Side-chain replacements in a nanobody modelled against RecX

The surface of Orbaceae regulatory protein RecX covered by this nanobody consisted mainly of two helical stretches and the loop between them, where aliphatic side chains lay among lysines and acidic residues. All structures were models, and every effect on binding was calculated rather than measured.

Target sequence: MTFSGVEKTLYYKAVQLLAQRSHSTVELKQKLVIYASKKYDNLDSLSKHIEAVINHCLSHHWLDDQDYINQYIAIRARKGYGKHRIVMELKQKGLDSSLISSLIHQKEIDWVQLAYRQVKKKCNSFKNADAQQKVKIRQFLLYRGFSHGDICDVFTLFR

Starting nanobody: EVQLQASGGGLVQAGGSLRLSCAASGSLGRGSILAWYRQSPGKERELVAKSVDGYTKYADSVKGRFTISNDAAKNTVDLQMNSLKPEDTAVYYCNAIRFPFSYTSLTQRNVWGQGTQVTVSS

Modelled complex:
């Protein structure tokens, strides 16, 4: 692969950014656009130069949106967030909806068990909670992005 | 396709002010590079000011006198021109380099508005 002068400069910046942390493809593209716009006055064919750099990073596995999404799901689930919130956050980052859907279903995450753990952290004795407290817990789980069905299953586990 | 329309030009005495406005027909999108250029007779078009993601850059000849700003809600890019000099006389063009959101590829669209004449008399 032979890079032009502009592409070599963008490649160097991409490597620097990826050395700091992983990026999604969309995030890296956006950062390279901003970097190039600060560095160059002539931005003709900038998108072609950026795509060449991105494809190079993809071919060497320095960028991997599947790996990025898998790691994001694992981290956010461990922090107690539910499927709907995680999917929404990934979509807001510009990641492909089809890929997000595929990967979140491949993860054998027990969303009911995760929600159950959040209830135990939030309320020491949920079995003894009154109706008002149970409404508050339901709203908390909805805010965290758990599905209505999973929340219902959690409440069944405490019966 | 997004279209740009520039306005606000006119005749002004040296030391005066003008505000140019560039209206976009739709959303310019995230990461767009917004700019004002100018062209004097017999000269090449030159960058006056640009803005991207909060970063601004100005030609040395206008620093401290001109301010670029954008209003995403109104889809406008404005150029406030203060302390105008006869040398600022030119046709002013607004420009947007758009990167419409696409997961599969980065598309680049370069859009120019019609020029608006600014004439600064001594």
């Amino acid at each position: 692969m032979t890079f032009s002068g502009v592409e070599k400069t963008l490649y160097y910046k991409a490597v620097q950014l990826l050395a700091q942390r992983s990026h999604s493809t969309v995030e890296l593209k956006q950062k390279l656009v901003i970097y190039a716009s600060k560095k160059y006055d002539n931005l003709d064919s900038l998108s072609k130069h950026i795509e060449a750099v991105i494809n190079h990073c993809l071919s060497h596995h320095w960028l991997d949106d599947q790996d990025y999404i898998n790691q994001y799901i694992a981290i956010r689930a461990r922090k107690g967030y539910g499927k709907h919130r995680i999917v929404m956050e990934l979509k807001q980052k510009g990641l492909d909806s089809s890929l997000i859907s595929s990967l979140i279903h491949q993860k054998e995450i027990d969303w009911v068990q995760l929600a159950y753990r959040q209830v135990k952290k939030k309320c020491n004795s949920f079995k003894n909670a009154d109706a008002q407290q149970k409404v508050k817990i339901r709203q908390f789980l909805l805010y965290r992005g758990f599905s209505h069905g999973d929340i219902c299953d959690v409440f069944t586990l405490f019966r | 396709e997004v279209q740009l329309q520039a306005s606000g030009g006119g005749l002004v005495q040296a030391g005066g002010s003008l505000r140019l406005s560039c209206a976009a027909s739709g959303s310019l999108g995230r990461g767009s590079i917004l700019a004002w250029y100018r062209q004097s007779p017999g000269k090449e078009r030159e960058l006056v000011a640009k803005s991207v993601d909060g970063y601004t850059k100005y030609a040395d000849s206008v620093k401290g006198r001109f301010t670029i700003s954008n209003d995403a809600a109104k889809n406008t890019v404005d150029l406030q021109m203060n302390s105008l000099k006869p040398e600022d006389t030119a046709v002013y063009y607004c420009n947007a380099i758009r990167f419409p959101f696409s997961y599969t590829s980065l598309t680049q669209r370069n859009v120019w508005g019609q020029g608006t004449q600014v004439t600064v008399s001594s």

Both chains were numbered sequentially, without an antibody numbering scheme. Each design was made from, and compared with, the best one so far, termed the incumbent. Replacements always refer to the nanobody.

The first design, Phe101Ile, altered a CDR3 residue that rested against target Val26 and Gly94. It was predicted to bind far better and became the incumbent. Isoleucine kept Val26 and exchanged Gly94 for target Lys29 and Gln30, while nanobody Lys50 gained a salt bridge to target Asp41. The smaller, branched side chain probably fitted the helix more closely, letting other parts of the nanobody settle.

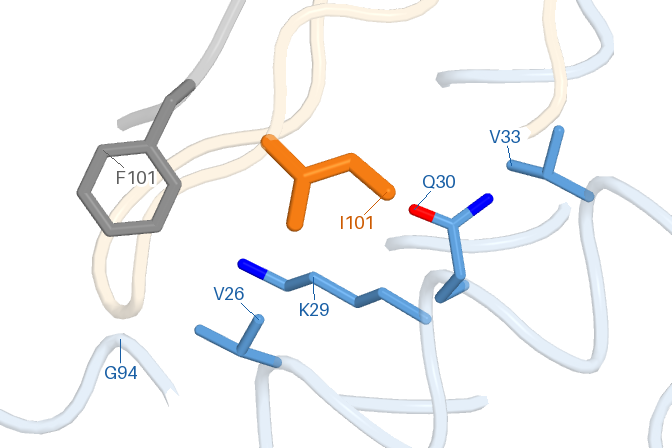
Phe101Ile beside target Val26, Lys29 and Gln30, with the old side chain gray, the new one orange and the target blue. Dashes in these pictures mark polar contacts in a single prediction; a bond that most other predictions lack is treated as absent in the text.

Tyr55Ser/Leu106Phe changed a CDR2 tyrosine lying against target Lys38 and a CDR3 leucine touching target Val33, Ser47, Ile50 and Glu51, the last also through a backbone hydrogen bond. The pair underperformed in silico. Serine hardly reached Lys38; phenylalanine kept the leucine's neighbours and added Lys29, but the bond to Glu51 disappeared, as did CDR3 hydrogen bonds to target Lys29 and Asp96. The ring may have displaced the loop, although the lost tyrosine could also account for the result.

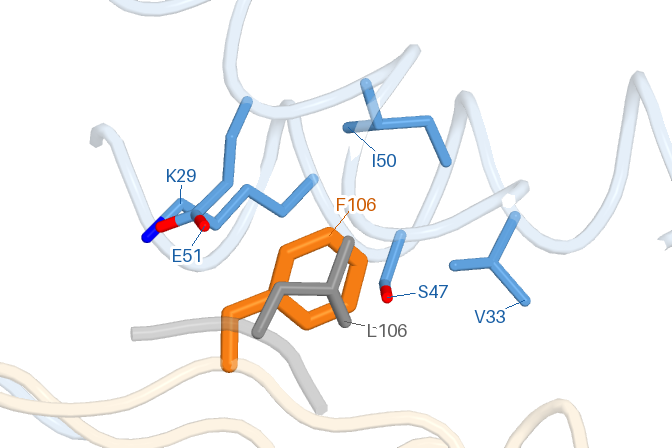
Leu106Phe among target Val33, Ser47, Ile50 and Glu51.

Tyr103Trp/Leu106Arg replaced the same leucine and a tyrosine hydrogen-bonded to target Asp96. This was a far poorer predicted binder, and its pose shifted. Tryptophan lay against target Thr25, Ile54 and Leu58, arginine found no stable partner, and the salt bridge from nanobody Lys50 was lost. A charge may have been ill suited to the leucine's partly hydrophobic site, but the two replacements were not separated.

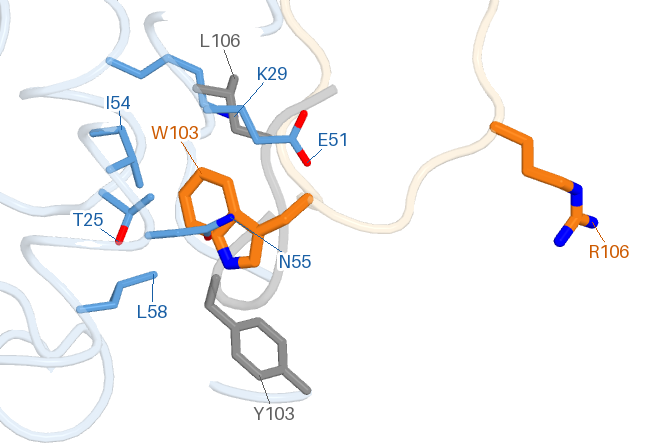
Tyr103Trp/Leu106Arg near target Thr25, Glu51, Ile54 and Leu58, with the old binder laid onto the new pose.

In Gly31Ile/Thr104Ser, the CDR1 glycine had only grazed target Gln30, Val33, Ile34 and Ser37, and the threonine had brushed target Lys29 and Glu51. The design was predicted to bind better and was carried forward. Isoleucine settled against Val33 and Ile34, while serine remained peripheral. Covering these hydrophobic helix residues plausibly helped offset lost hydrogen bonds to target Gln30 and Asp96, though neither replacement was tested alone.

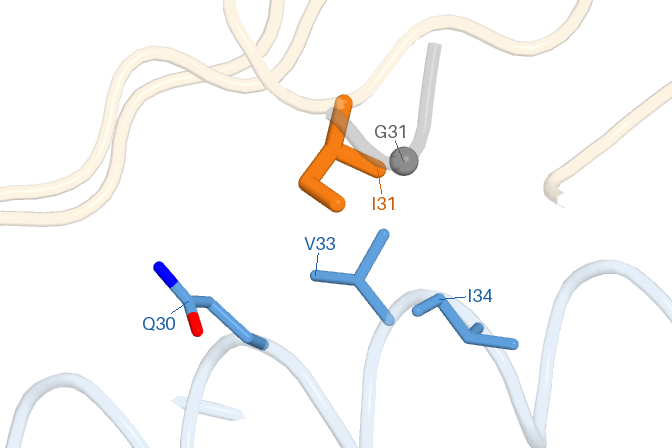
Gly31Ile beside target Gln30, Val33 and Ile34.

Ser105Lys/Leu106Gln changed a serine with a backbone hydrogen bond to target Lys29, together with the leucine between the target helices. It was predicted to bind far worse and could not be placed reliably. Charge repulsion near Lys29 and loss of hydrophobic contact were both possible causes.

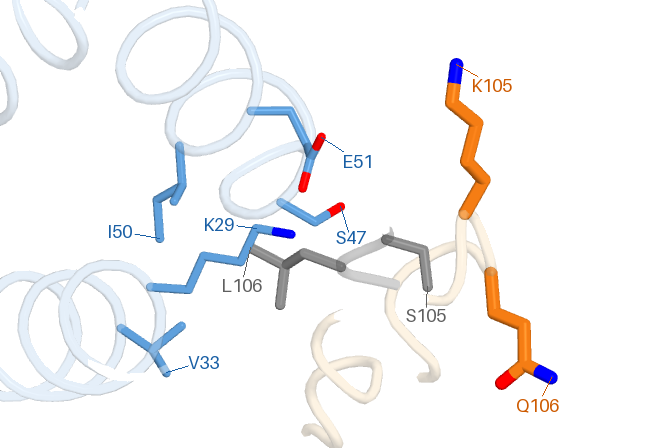
Ser105Lys/Leu106Gln laid onto the earlier design's pose, near target Lys29, Val33 and Ile50.

Tyr103Arg removed the ring resting against target Asp96. The result was a poorer predicted binder, even though arginine formed a salt bridge with target Asp65 and a backbone hydrogen bond to Lys29. An ion pair that must compete with water may not have repaid the loss of the tyrosine's contact.

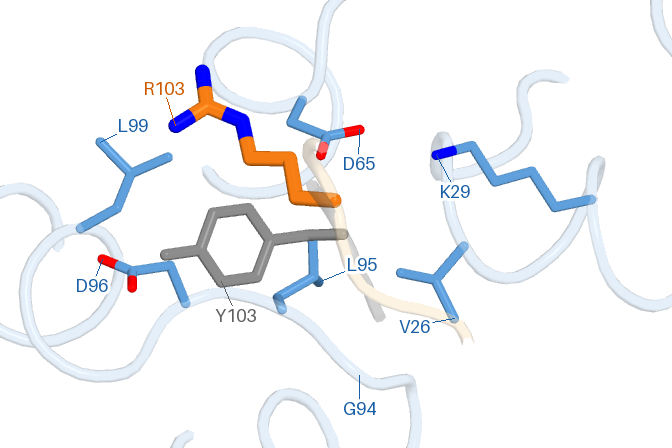
Tyr103Arg near target Lys29, Asp65 and Asp96.

Tyr103His/Ser104Gln replaced that tyrosine again, along with the serine at the fringe of target Lys29. It underperformed in silico by a large margin. No trustworthy pose emerged, so contacts could not explain the loss.

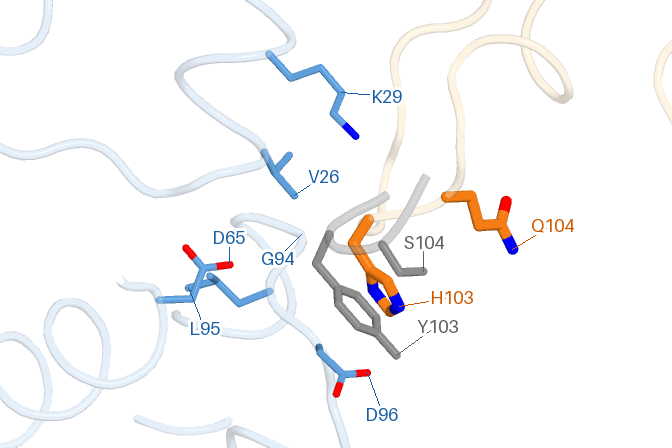
Tyr103His/Ser104Gln near target Lys29, Asp65 and Asp96.

Ser102Thr added a methyl group to a residue whose backbone was hydrogen-bonded to target Lys29. Predicted binding was essentially unchanged. The bond persisted, as might be expected of an interaction that did not involve the side chain.

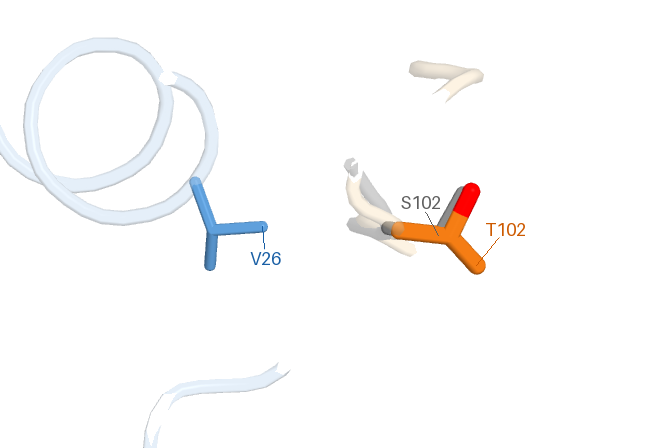
Ser102Thr near target Val26.

Lys50Arg/Asp53Trp altered two CDR2 residues: the lysine bonded to the backbone of target Ser37 and Tyr40 and paired with Asp41, and the aspartate touched target Ile34. The design was predicted to bind far worse. Arginine kept the backbone bonds and added one to Asp41 but lacked the salt bridge, while tryptophan lay against target Gln30 instead of Ile34. Nanobody Val52 also lost target Ser37, suggesting that the added bulk unseated CDR2.

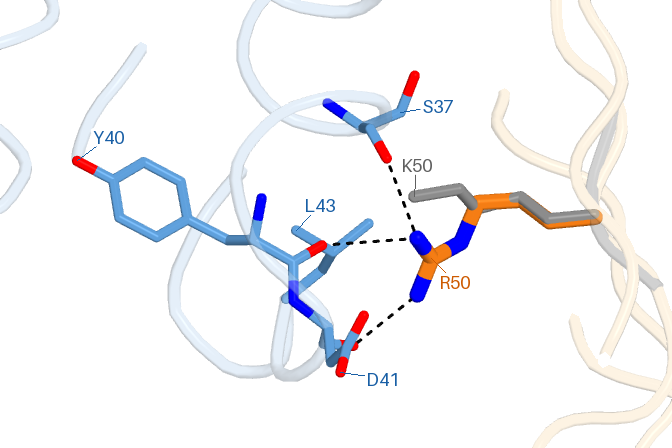
Lys50Arg near target Ser37, Tyr40, Asp41 and Leu43, with the old binder laid onto the new pose.

Ile101Phe/Gln108Glu replaced the isoleucine against target Val26, Lys29 and Gln30, and a glutamine hydrogen-bonded to the backbone of target Leu43, Leu46 and Ser47. It was a far poorer predicted binder, with no dependable pose. This agreed with the earlier preference for isoleucine at 101, but left the glutamate's share unknown.

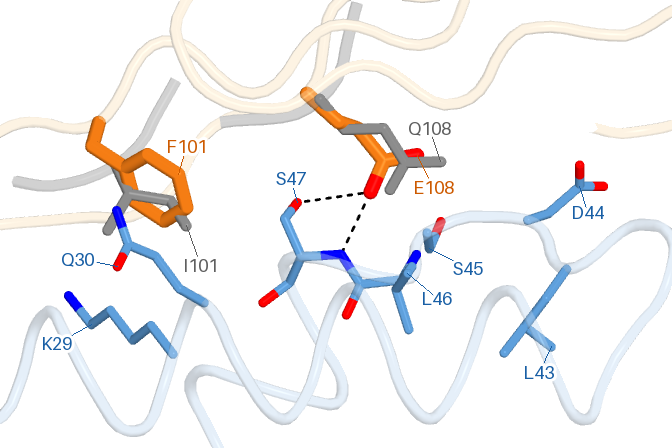
Ile101Phe/Gln108Glu near target Lys29, Gln30, Leu43 and Ser47.

Ile33Val/Pro100Phe shortened a CDR1 residue touching target Ser37 and Leu43 and replaced a CDR3 proline that had no lasting target contact. It outperformed the incumbent in silico and took its place. Valine retained only Leu43, phenylalanine found no consistent partner, and nanobody Gln108 now also lay against target Ser47. These contacts explained little; removing the proline may have relaxed the loop.

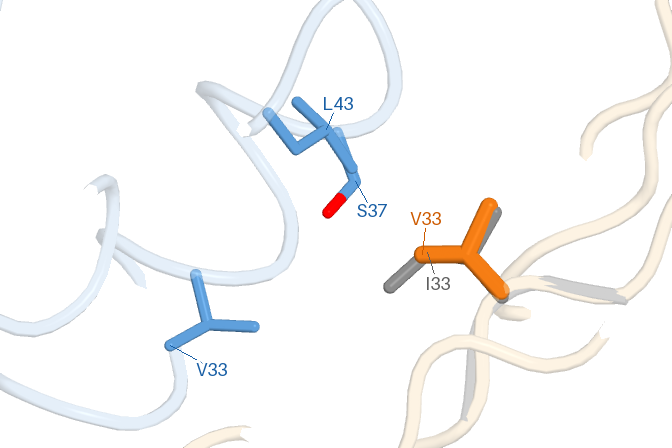
Ile33Val beside target Val33, Ser37 and Leu43.

Ile97Val trimmed a CDR3 side chain that met target Leu43. Predicted binding stayed about level, and the incumbent was retained. Valine still reached Leu43, so the extra carbon appeared dispensable.

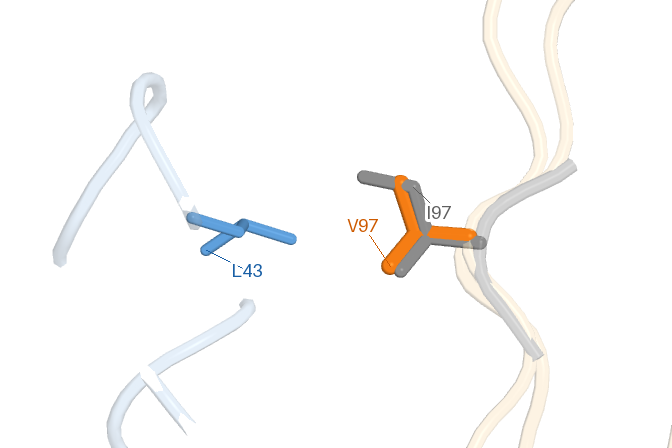
Ile97Val beside target Leu43.

Arg109Glu reversed the charge of a CDR3 residue with no regular target partner. It performed comparably in silico. Glutamate likewise stayed clear of the target, which probably made the charge unimportant, although CDR1 lost contacts with target Gln30 and Val33.

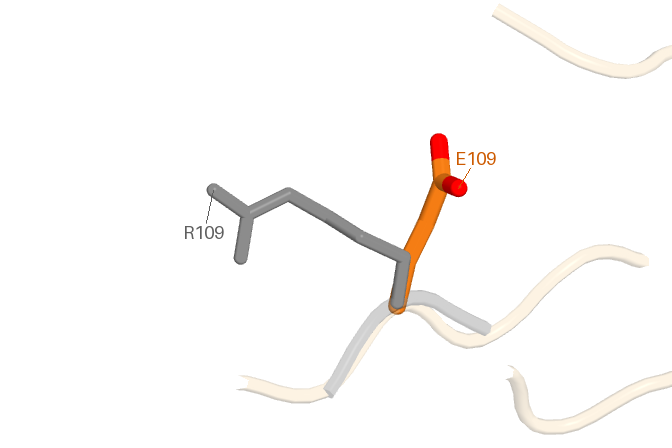
Arg109Glu, with no target residue close enough to be drawn.

Ser32Val/Ile97Val combined the trimming next to target Leu43 with replacement of a CDR1 serine outside the interface. It was a similar predicted binder. Nanobody Val97 held Leu43 and Val32 engaged nothing, while nanobody Ile31 lost target Val33 and Ile34 at no evident net cost.

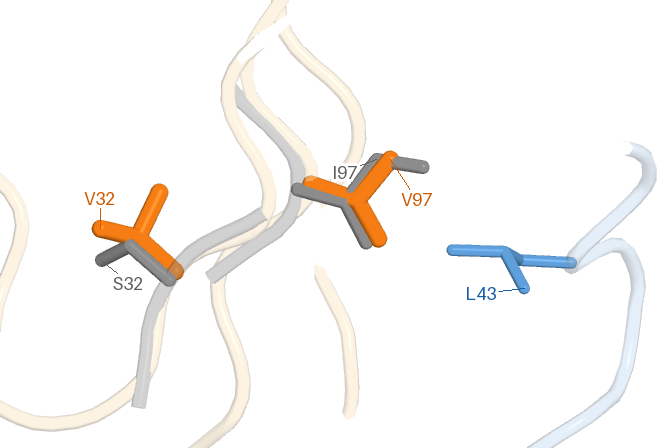
Ser32Val/Ile97Val, with target Leu43.

Ser32Val/Arg109Glu changed two residues that both lacked persistent target contacts. Predicted binding again hardly moved. Neither new side chain engaged the target, and the same CDR1 contacts lapsed, suggesting that they were loosely held.

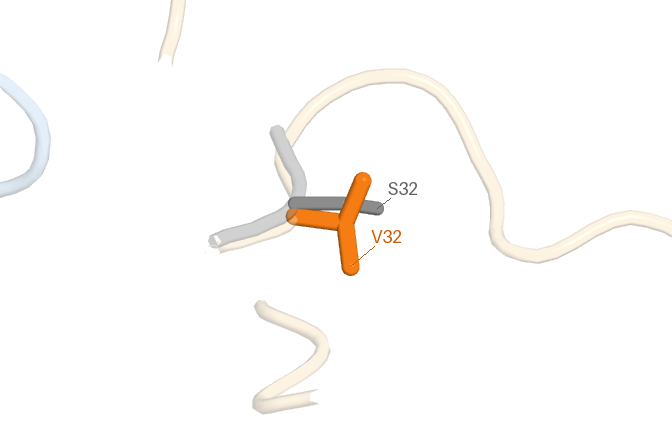
Ser32Val, with no target residue close enough to be drawn.

Arg30Pro/Ser32Val replaced a CDR1 arginine lying against target Gln30 and the same unengaged serine. The design roughly matched the incumbent in silico. Neither new residue held the target, so the arginine's contact seemed to contribute little.

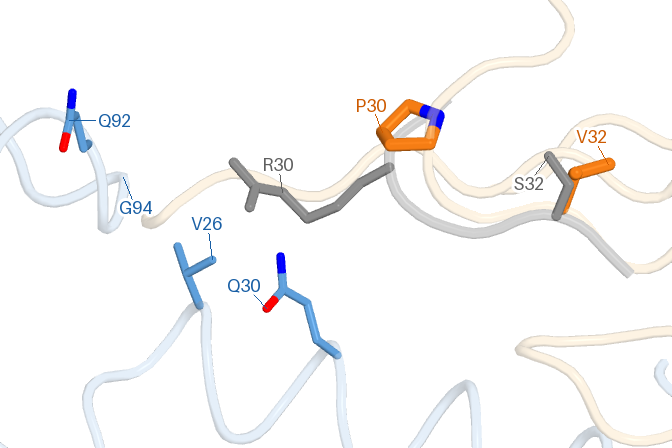
Arg30Pro/Ser32Val near target Val26, Gln30, Gln92 and Gly94.

Ile31Leu/Asp53Ser altered the isoleucine against target Gln30, Val33 and Ile34 and the aspartate beside Ile34. It was predicted to bind about equally well. Leucine still covered Val33 and Ile34, and serine kept Ile34, suggesting that neither exact shape at 31 nor charge at 53 was essential.

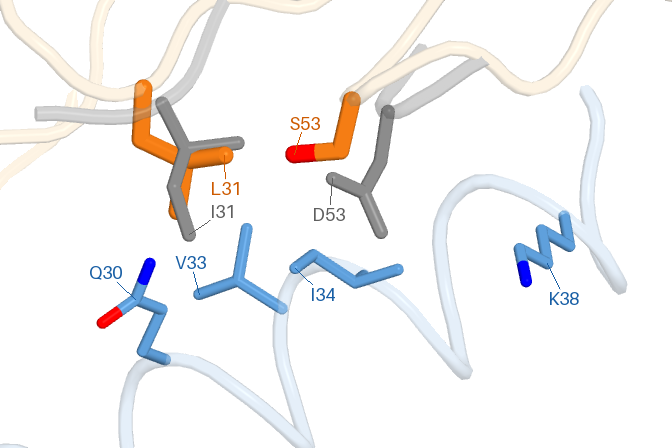
Ile31Leu/Asp53Ser near target Gln30, Val33, Ile34 and Lys38.

Ile31Ser/Gln108Glu replaced that isoleucine and the glutamine bonded to the backbone of target Leu43, Leu46 and Ser47. Predicted binding was little changed. Serine scarcely reached target Val33; glutamate lost the Leu43 bond but kept those to Leu46 and Ser47 and touched target Ser45. Unless the two effects cancelled, hydrophobic bulk at 31 mattered less than its contacts had implied, and glutamate was acceptable at 108.

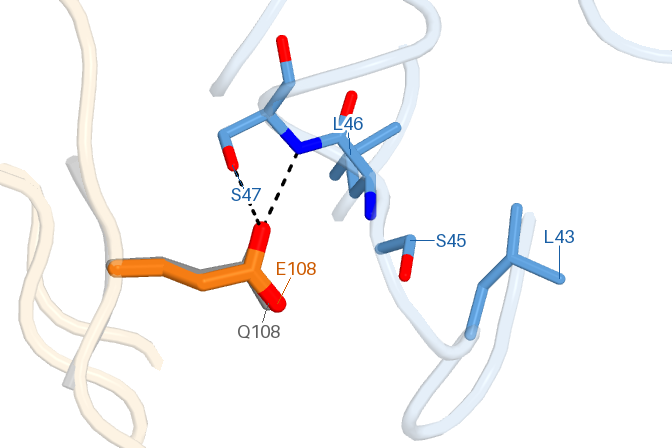
Gln108Glu beside target Leu43, Ser45, Leu46 and Ser47.

The best design overall carried Gly31Ile/Ile33Val/Pro100Phe/Phe101Ile/Thr104Ser. It was predicted to bind far better than the starting nanobody, with a confidently modelled interface.

Final nanobody: EVQLQASGGGLVQAGGSLRLSCAASGSLGRISVLAWYRQSPGKERELVAKSVDGYTKYADSVKGRFTISNDAAKNTVDLQMNSLKPEDTAVYYCNAIRFFISYSSLTQRNVWGQGTQVTVSS

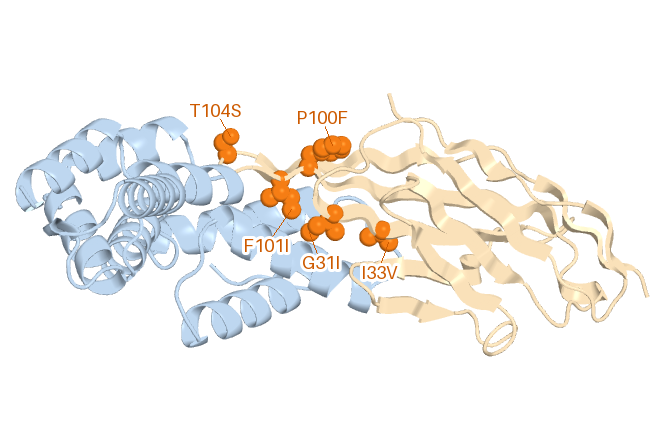
The final complex, with the target pale blue, the binder pale orange and side chains differing from the start as orange spheres.

The predictions favored an interface carried largely by CDR3, with isoleucine rather than phenylalanine at nanobody position 101, against target Val26, Lys29 and Gln30, as the clearest preference. They also favored keeping Tyr103 beside target Asp96 and Leu106 against target Val33 and Ile50, although the leucine was only ever replaced in pairs. Nanobody Phe99 supplied further hydrophobic contact but went untested. Around these, the models retained a hydrogen-bonding side chain at 108 for the target backbone at Leu46 and Ser47, small aliphatic residues at 33 and 97 for target Leu43, and lysines at 50 and 57 for target Asp41. Nanobody positions 30, 31, 32, 102 and 109 tolerated the further replacements tried. The predictions disfavored arginine at 103, and designs that put aromatic, polar or charged residues at 106 or enlarged 50 and 53 together.